A glutamate on a loop of the target, a DUF6221 family protein from Streptomyces, sat in the middle of the site, hydrogen-bonded to an asparagine and a tyrosine of the starting nanobody. Just beyond it the loop turned hydrophobic, and helices rich in acidic residues lay alongside. All structures and binding outcomes described here were computed, and none was measured in an assay.

Target sequence: MKPEGPIRLDELWAFCNARLDDQERRARDGYYSKTHWDLFTTTARLHAWRAWRIYFSRERWSVEANDVVADAARDGIRERVTAHEEVRGARALADAAFKRELLAEHEPVLMAATQNDEVSPMLVCRIDGDTCPFTQGLAAIDHEHKDYQEAWRR

Starting nanobody: EVQLVESGGGVVQPGGSLRLSCAASGFTFSRHNMYWYRQAAGIERELIASIYVSGRTWYVDSVKGRFTISRDNSENTMYLQMNSLRAEDTGLYYCAKYNYSYDSSSRRYKITVYWGQGTLVTVSS

Folding the sequences together gives this model.
């Protein structure tokens, strides 16, 4: 497979920033919408309640005890799932912030370049020149995204 | 509307000093890298100094040790302190900011480089 030509560093850098925007958005909104989360927790509570009712319904005292235990189990499940989502979201935001800090120093800039004795402005990575291995590597994390270009692959 | 306004240029003798300012508005200044370019007559604009959102800086070799870039995020202003000026430093000095936006029709990001109007620095004996 032949390369498609020179890498457009502005497109590459912008792709990476867009994927970090996506990551931040998902971290703030969660992996499920509020509606899906409410439905999931409600469904999980109903299944947990039915499971407890089956196991403890053999005795009369357990009807009320089953309801109390089932409610406590559902509340405990909700609490743990909510805490897990907060930790996952916080980690994703911290990861995006770190990557964005590094990516900022790789912003492509116009610099003079000589080609066939002709000087013209070109977008380059100030650190690495006409390629940018850091930004290429960061982009490859999202190589399955519809806007990823295979020419960027190192 | 993004606006960049340079000031502080003038005429100085070799060995002299000038301090340029770039007043910025229309965007969140602290979240953007800022750049100084210069253009001598008949030459392409040359990147001479960068200041990143982190506060880190970069200089082209010809000005390293003589020029100092800085920023004041509370005043939305970038500065270029130029010391030990030489005749080859003569030119029009621009501040610059980069912006990228997605163009859905071409499915590519489009660069927009915002320039100020420039401030003239003349170093002559």
């Amino acid at each position: 497979m032949k390369p498609e030509g020179p890498i457009r560093l502005d497109e590459l850098w912008a792709f990476c920033n867009a994927r970090l925007d996506d990551q931040e958005r998902r971290a703030r909104d969660g992996y499920y919408s509020k509606t899906h989360w409410d439905l999931f927790t409600t469904t999980a509570r109903l299944h947990a309640w039915r499971a407890w009712r089956i196991y403890f319904s053999r005795e009369r005292w357990s009807v009320e005890a089953n309801d109390v235990v089932a409610d406590a189990a559902r509340d405990g499940i909700r609490e743990r799932v909510t805490a897990h989502e907060e930790v996952r979201g916080a980690r994703a935001l911290a990861d995006a912030a770190f990557k964005r800090e590094l990516l900022a120093e790789h912003e492509p800039v116009l610099m003079a370049a000589t080609q066939n004795d002709e000087v013209s402005p070109m977008l380059v990575c100030r650190i690495d020149g006409d390629t940018c291995p850091f930004t290429q590597g960061l982009a490859a994390i999202d190589h399955e995204h519809k806007d990823y270009q295979e020419a960027w692959r190192r | 509307e993004v606006q960049l306004v340079e000031s502080g240029g003038g005429v100085v003798q070799p060995g002299g000093s000038l301090r340029l300012s770039c007043a910025a508005s229309g965007f969140t200044f602290s979240r953007h890298n800022m750049y100084w370019y210069r253009q001598a007559a008949g030459i392409e604009r040359e990147l001479i100094a960068s200041i990143y959102v982190s506060g880190r800086t970069w200089y082209v070799d010809s000005v390293k040790g003589r020029f100092t870039i800085s920023r004041d995020n509370s005043e939305n202003t970038m500065y270029l302190q130029m010391n030990s000026l030489r005749a080859e430093d003569t030119g029009l000095y621009y501040c610059a900011k980069y912006n990228y936006s997605y163009d859905s029709s071409s499915r590519r990001y489009k660069i927009t480089v915002y320039w100020g109007q420039g401030t003239l620095v003349t170093v002559s004996s």

Numbering runs sequentially along each chain and does not follow an antibody scheme. Each step made a mutation in the reference, meaning the best binder design up to that point.

## Step 1: Tyr52Gln

Tyr52, in CDR2, lay against target Glu105 and hydrogen-bonded to target Arg126. Tyr52Gln was a predicted regression from the reference and was dropped. The glutamine kept both interactions and added a hydrogen bond to the backbone of target Ala104, while packing shifted elsewhere. These contacts do not readily explain the loss, though a flexible amide may cost more to order than a ring.

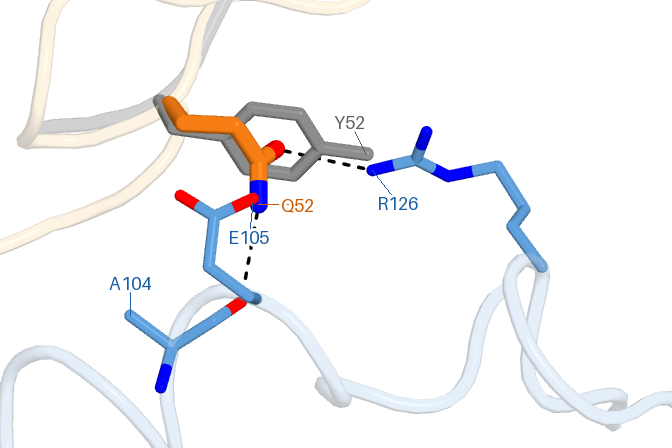
Tyr52Gln, with the old side chain gray, the new one orange, and target Ala104, Glu105 and Arg126 blue. Only one of the repeated predictions is pictured each time, with dashes for its possible hydrogen bonds; the description keeps to bonds found in a majority of the models.

## Step 2: Val53Ile

Val53 of CDR2 only grazed target Ala104. Where Val53Ile was made, predicted affinity climbed, and the variant became the reference. The isoleucine packed against target Arg100 and Ala104. Its extra carbon probably closed a gap against the helix while preserving valine's β-branched shape.

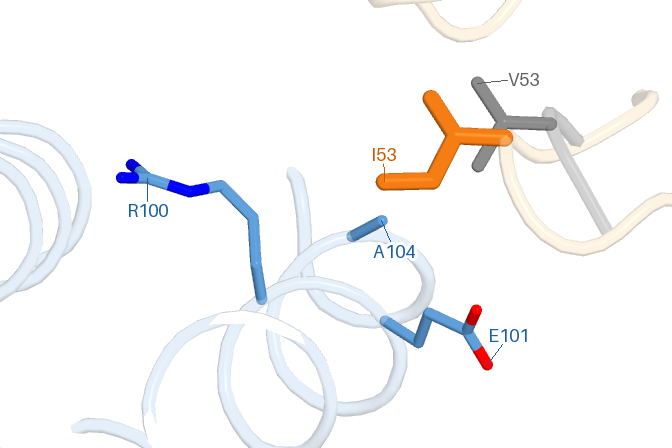
Val53Ile beside target Arg100, Glu101 and Ala104.

## Step 3: Tyr98Val

Tyr98 of CDR3 rested on target Glu107 and Val109 and hydrogen-bonded to the backbone of Leu110. In the Tyr98Val mutant, modelled binding was greatly diminished, and the tyrosine stayed. Valine retained only the Glu107 contact, and binder Tyr100 lost its packing on target Asp10 and Glu107. A short side chain without a hydroxyl apparently could not span this loop.

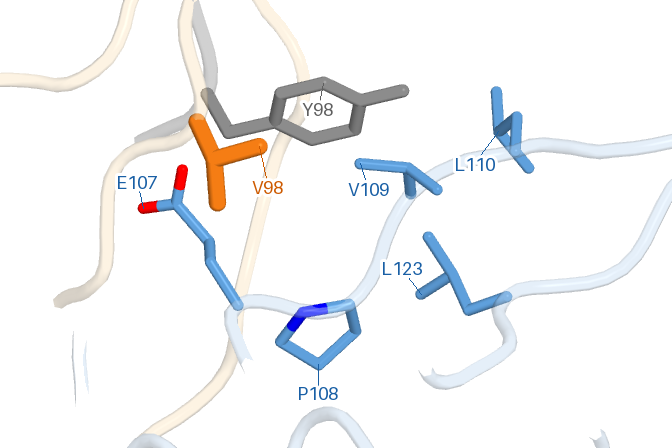
Tyr98Val with target Glu107, Val109, Leu110 and Leu123.

## Step 4: Tyr100Lys

Next came Tyr100Lys, replacing a CDR3 ring that touched target Asp10, Trp13 and Glu107. Computed binding worsened, so the reference stood. The lysine lay instead against target Ala14 and Asn17, close to the positive charge of target Arg100. Both the lost ring contacts and charge repulsion may have contributed.

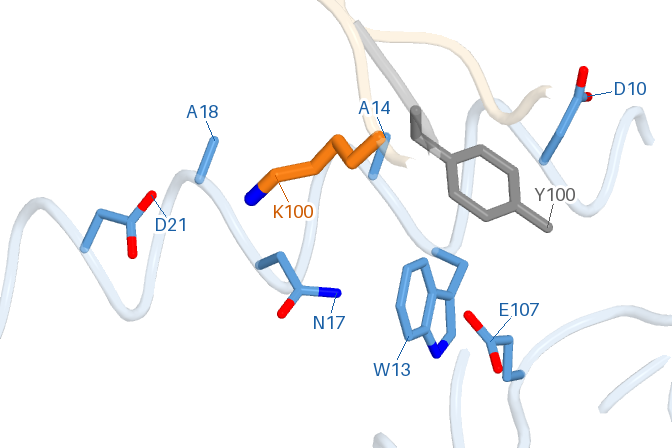
Tyr100Lys among target Asp10, Trp13, Ala14, Asn17 and Glu107.

## Step 5: Tyr109Trp

The binder's Tyr109, in CDR3, sat on target Ala14. Tyr109Trp brought essentially no predicted change from the reference and was not kept. The tryptophan reached target Glu11 as well as Ala14, suggesting that this helix face had room for a larger ring but offered little in return.

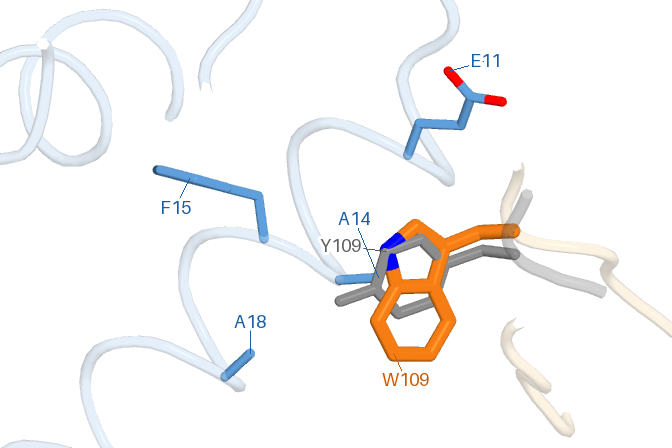
Tyr109Trp with target Glu11, Ala14, Phe15 and Ala18.

## Step 6: Arg56Glu

Arg56 of CDR2 lay along target Glu105 and formed a salt bridge with it. With Arg56Glu, expected affinity fell steeply, and the arginine was retained. The variant could not be placed reliably on the target, so its contacts are unknown. The likely cause was that reversing the charge turned attraction to Glu105 into repulsion.

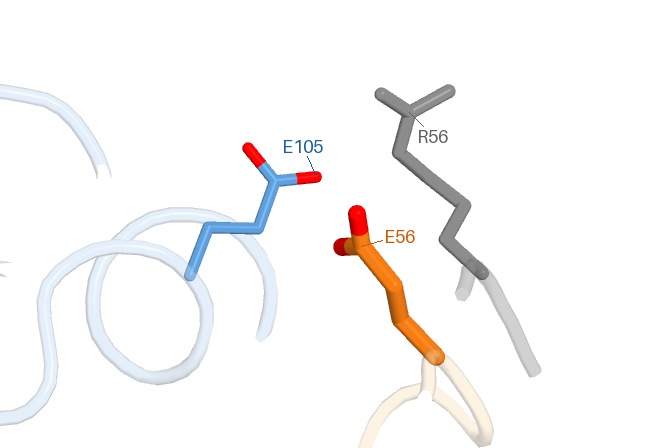
Arg56Glu and target Glu105.

## Step 7: Thr57Ala

Thr57, also in CDR2, made no lasting contact with the target. The Thr57Ala mutant showed enhanced predicted binding and became the reference, carrying Val53Ile with it. Alanine made no lasting contact either, so the interface offers no direct explanation. An effect on how the flanking binder residues Arg56 and Trp58 were presented is conceivable, but speculative.

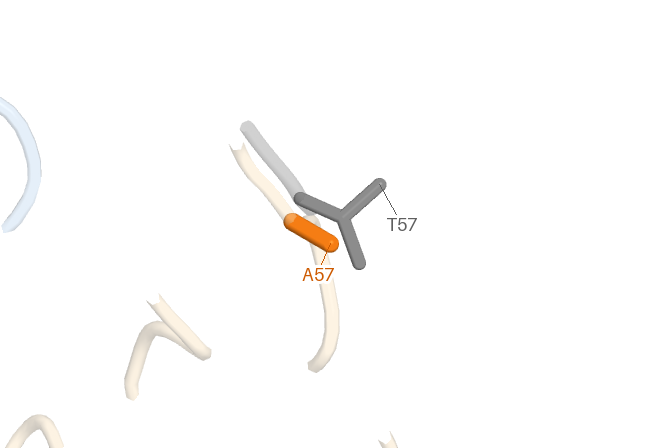
Thr57Ala, with no target residue near enough to be drawn.

## Step 8: Ser101Thr

Ser101Thr added a methyl group to a CDR3 residue that had no consistent partner on the target. Modelled binding held about level, and the reference was unchanged. Threonine likewise found no partner. Elsewhere, binder Arg31 gained a salt bridge to target Asp21 and binder Arg107 packed against target Asp147, while binder Asn33 lost its packing on target Ala104. These shifts may have been minor or may have cancelled out.

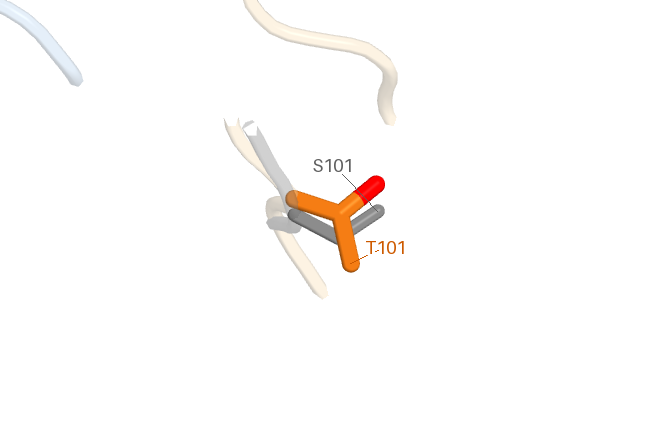
Ser101Thr, without any target residue in drawing range.

## Step 9: Tyr98Val

Tyr98Val was now tried in the background containing Ala57, where the tyrosine touched target Glu107, Val109 and Leu123 and bonded to the Leu110 backbone. The prediction was a large regression from the reference, and the mutation was discarded. Valine again reached only Glu107, and binder Leu47, Ile53 and Tyr100 also gave up contacts. The ring therefore seemed to help seat the wider interface.

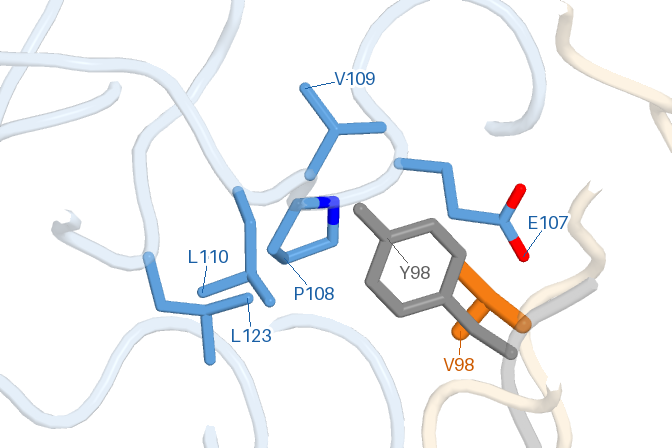
Tyr98Val against target Glu107 through Leu110, and Leu123.

## Step 10: Tyr35Leu

Tyr35 of CDR1 hydrogen-bonded to the target's central glutamate, Glu107, and packed against both it and Val109. With Tyr35Leu in place, computed affinity slipped, so the reference stood. Leucine kept the Val109 contact alone. New contacts elsewhere, including those from binder Leu47 and Ser50 to target Arg126, did not compensate. Tyrosine probably suited this spot because it served a hydrophobic side chain and a carboxylate at once.

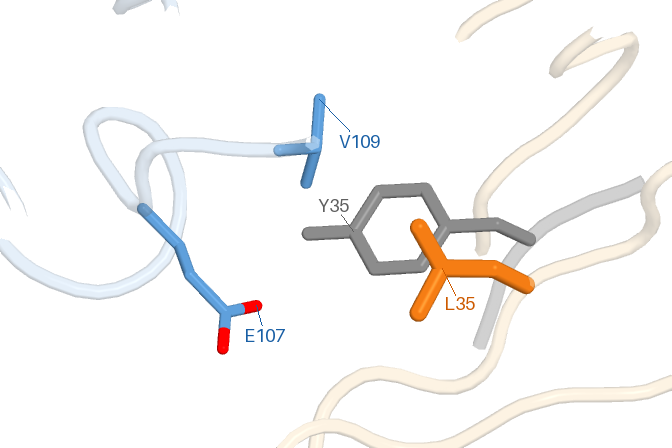
Tyr35Leu beside target Glu107 and Val109.

## Step 11: Ile53Val

Ile53 leaned on target Arg100 and Ala104, and Ile53Val restored the starting residue. Predicted binding was diminished in this mutant, and isoleucine stayed. Valine once more only brushed Ala104, while binder Asn33 and Tyr98 lost packing on target Ala104 and Glu107, respectively. The extra carbon thus appeared to matter with either threonine or alanine at binder position 57.

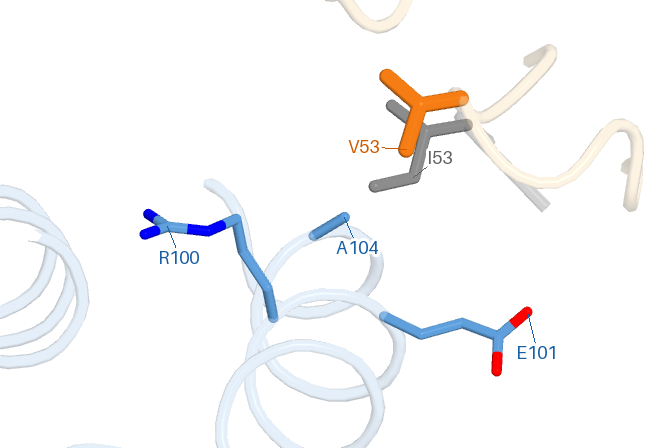
Ile53Val with target Arg100, Glu101 and Ala104.

## Step 12: Tyr98Glu

Tyr98Glu put a carboxylate in place of the ring that covered target Glu107, Val109 and Leu123 and bonded to the Leu110 backbone. Modelled binding worsened sharply, and the mutation was not kept. The nanobody adopted a different pose, with Glu98 forming a salt bridge to target Arg28. Like valine, glutamate presumably could not replace the ring's packing, and its charge would also sit poorly beside Glu107.

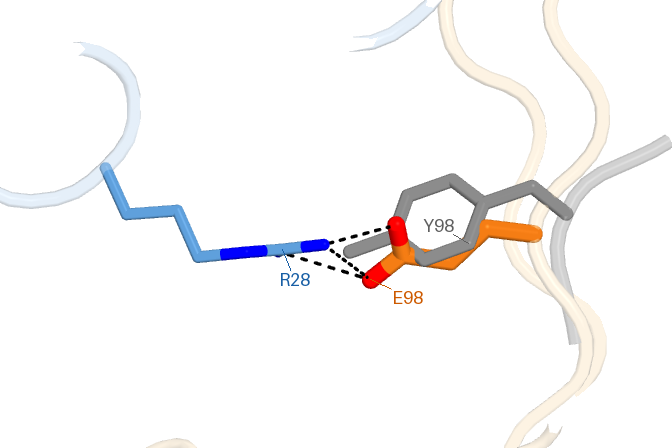
Tyr98Glu and target Arg28, with the previous binder superimposed on the new pose.

## Step 13: Ile53Leu

Ile53Leu moved the branch point of the CDR2 side chain that contacted target Arg100 and Ala104. It was computed to be a large regression, leaving the reference in place. The pose shifted, and leucine had no persistent contact with the target. Since the two residues are isomers and even valine cost less, shape, perhaps β-branching in particular, seemed more important than hydrophobic bulk.

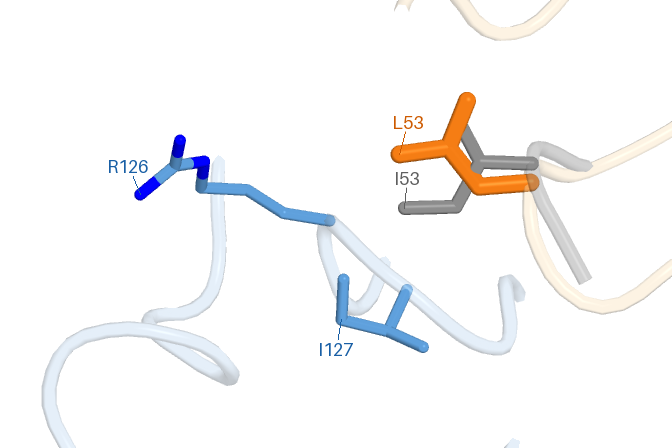
Ile53Leu with target Arg126 and Ile127, the previous binder overlaid on the new pose.

## Step 14: Tyr100Ile

In this reference, binder Tyr100 lay against target Asp10 and Trp13 and hydrogen-bonded to Glu107. Where Tyr100Ile was made, predicted affinity declined, and the tyrosine was kept. Isoleucine touched target Trp13 and Ala14 but, like lysine, engaged neither Asp10 nor Glu107. That a neutral replacement also lost ground suggests that the ring and its hydroxyl mattered, quite apart from charge.

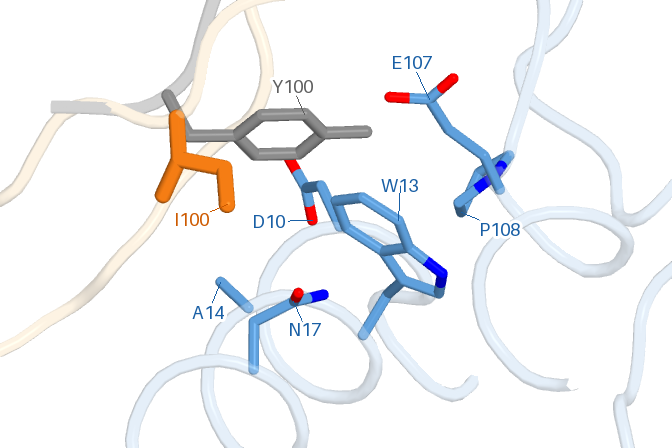
Tyr100Ile among target Asp10, Trp13, Ala14 and Glu107.

## Step 15: Ser54Asp

Ser54 of CDR2 was tucked against target Glu101. For the Ser54Asp mutant, expected binding was severely diminished, and serine remained. No dependable pose emerged from which to read contacts. Plausibly, the new carboxylate was repelled by target Glu101 and Glu105 on the facing helix.

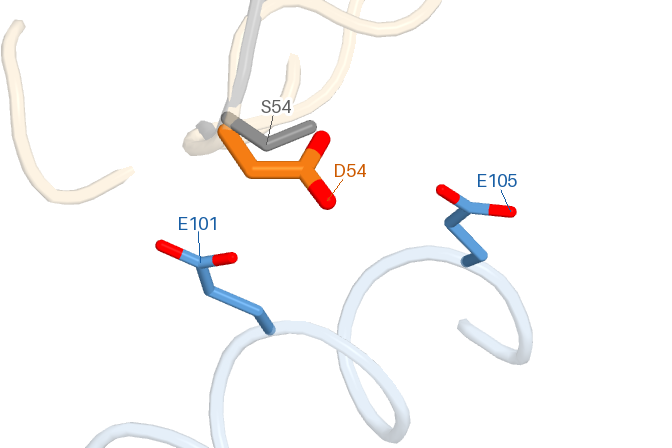
Ser54Asp with target Glu101 and Glu105, the variant superimposed on the earlier design's pose.

## The final design and what the target favors

The best design was Val53Ile + Thr57Ala. Its predicted binding was far better than that of the start, although the modelled interface carried only moderate confidence.

Final sequence: EVQLVESGGGVVQPGGSLRLSCAASGFTFSRHNMYWYRQAAGIERELIASIYISGRAWYVDSVKGRFTISRDNSENTMYLQMNSLRAEDTGLYYCAKYNYSYDSSSRRYKITVYWGQGTLVTVSS

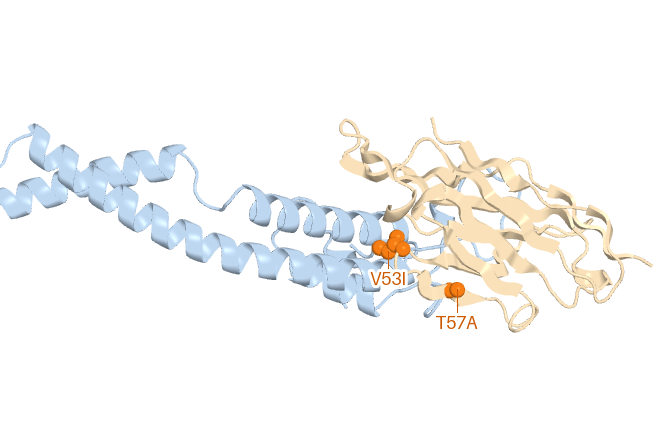
The whole final complex, with the target pale blue, the binder pale orange, and the side chains changed by Val53Ile + Thr57Ala as orange spheres.

The predictions favored tyrosines at binder positions 35, 98 and 100, gathered around target Glu107 and combining ring packing with hydrogen bonds to that glutamate or the nearby loop backbone. Against the target helix running through Arg100 to Glu105, they favored a CDR2 with tyrosine at 52, isoleucine specifically at 53, a small neutral serine at 54, and arginine at 56 to pair with Glu105. Alanine was preferred to threonine at 57 for reasons the contacts did not reveal, while binder positions 101 and 109 tolerated conservative mutations without gain.

The changes to avoid, by these predictions, were acidic residues at 54, 56 or 98, leucine or valine at 53, and non-aromatic replacements for the tyrosines at 35, 52, 98 and 100, even when those brought new contacts.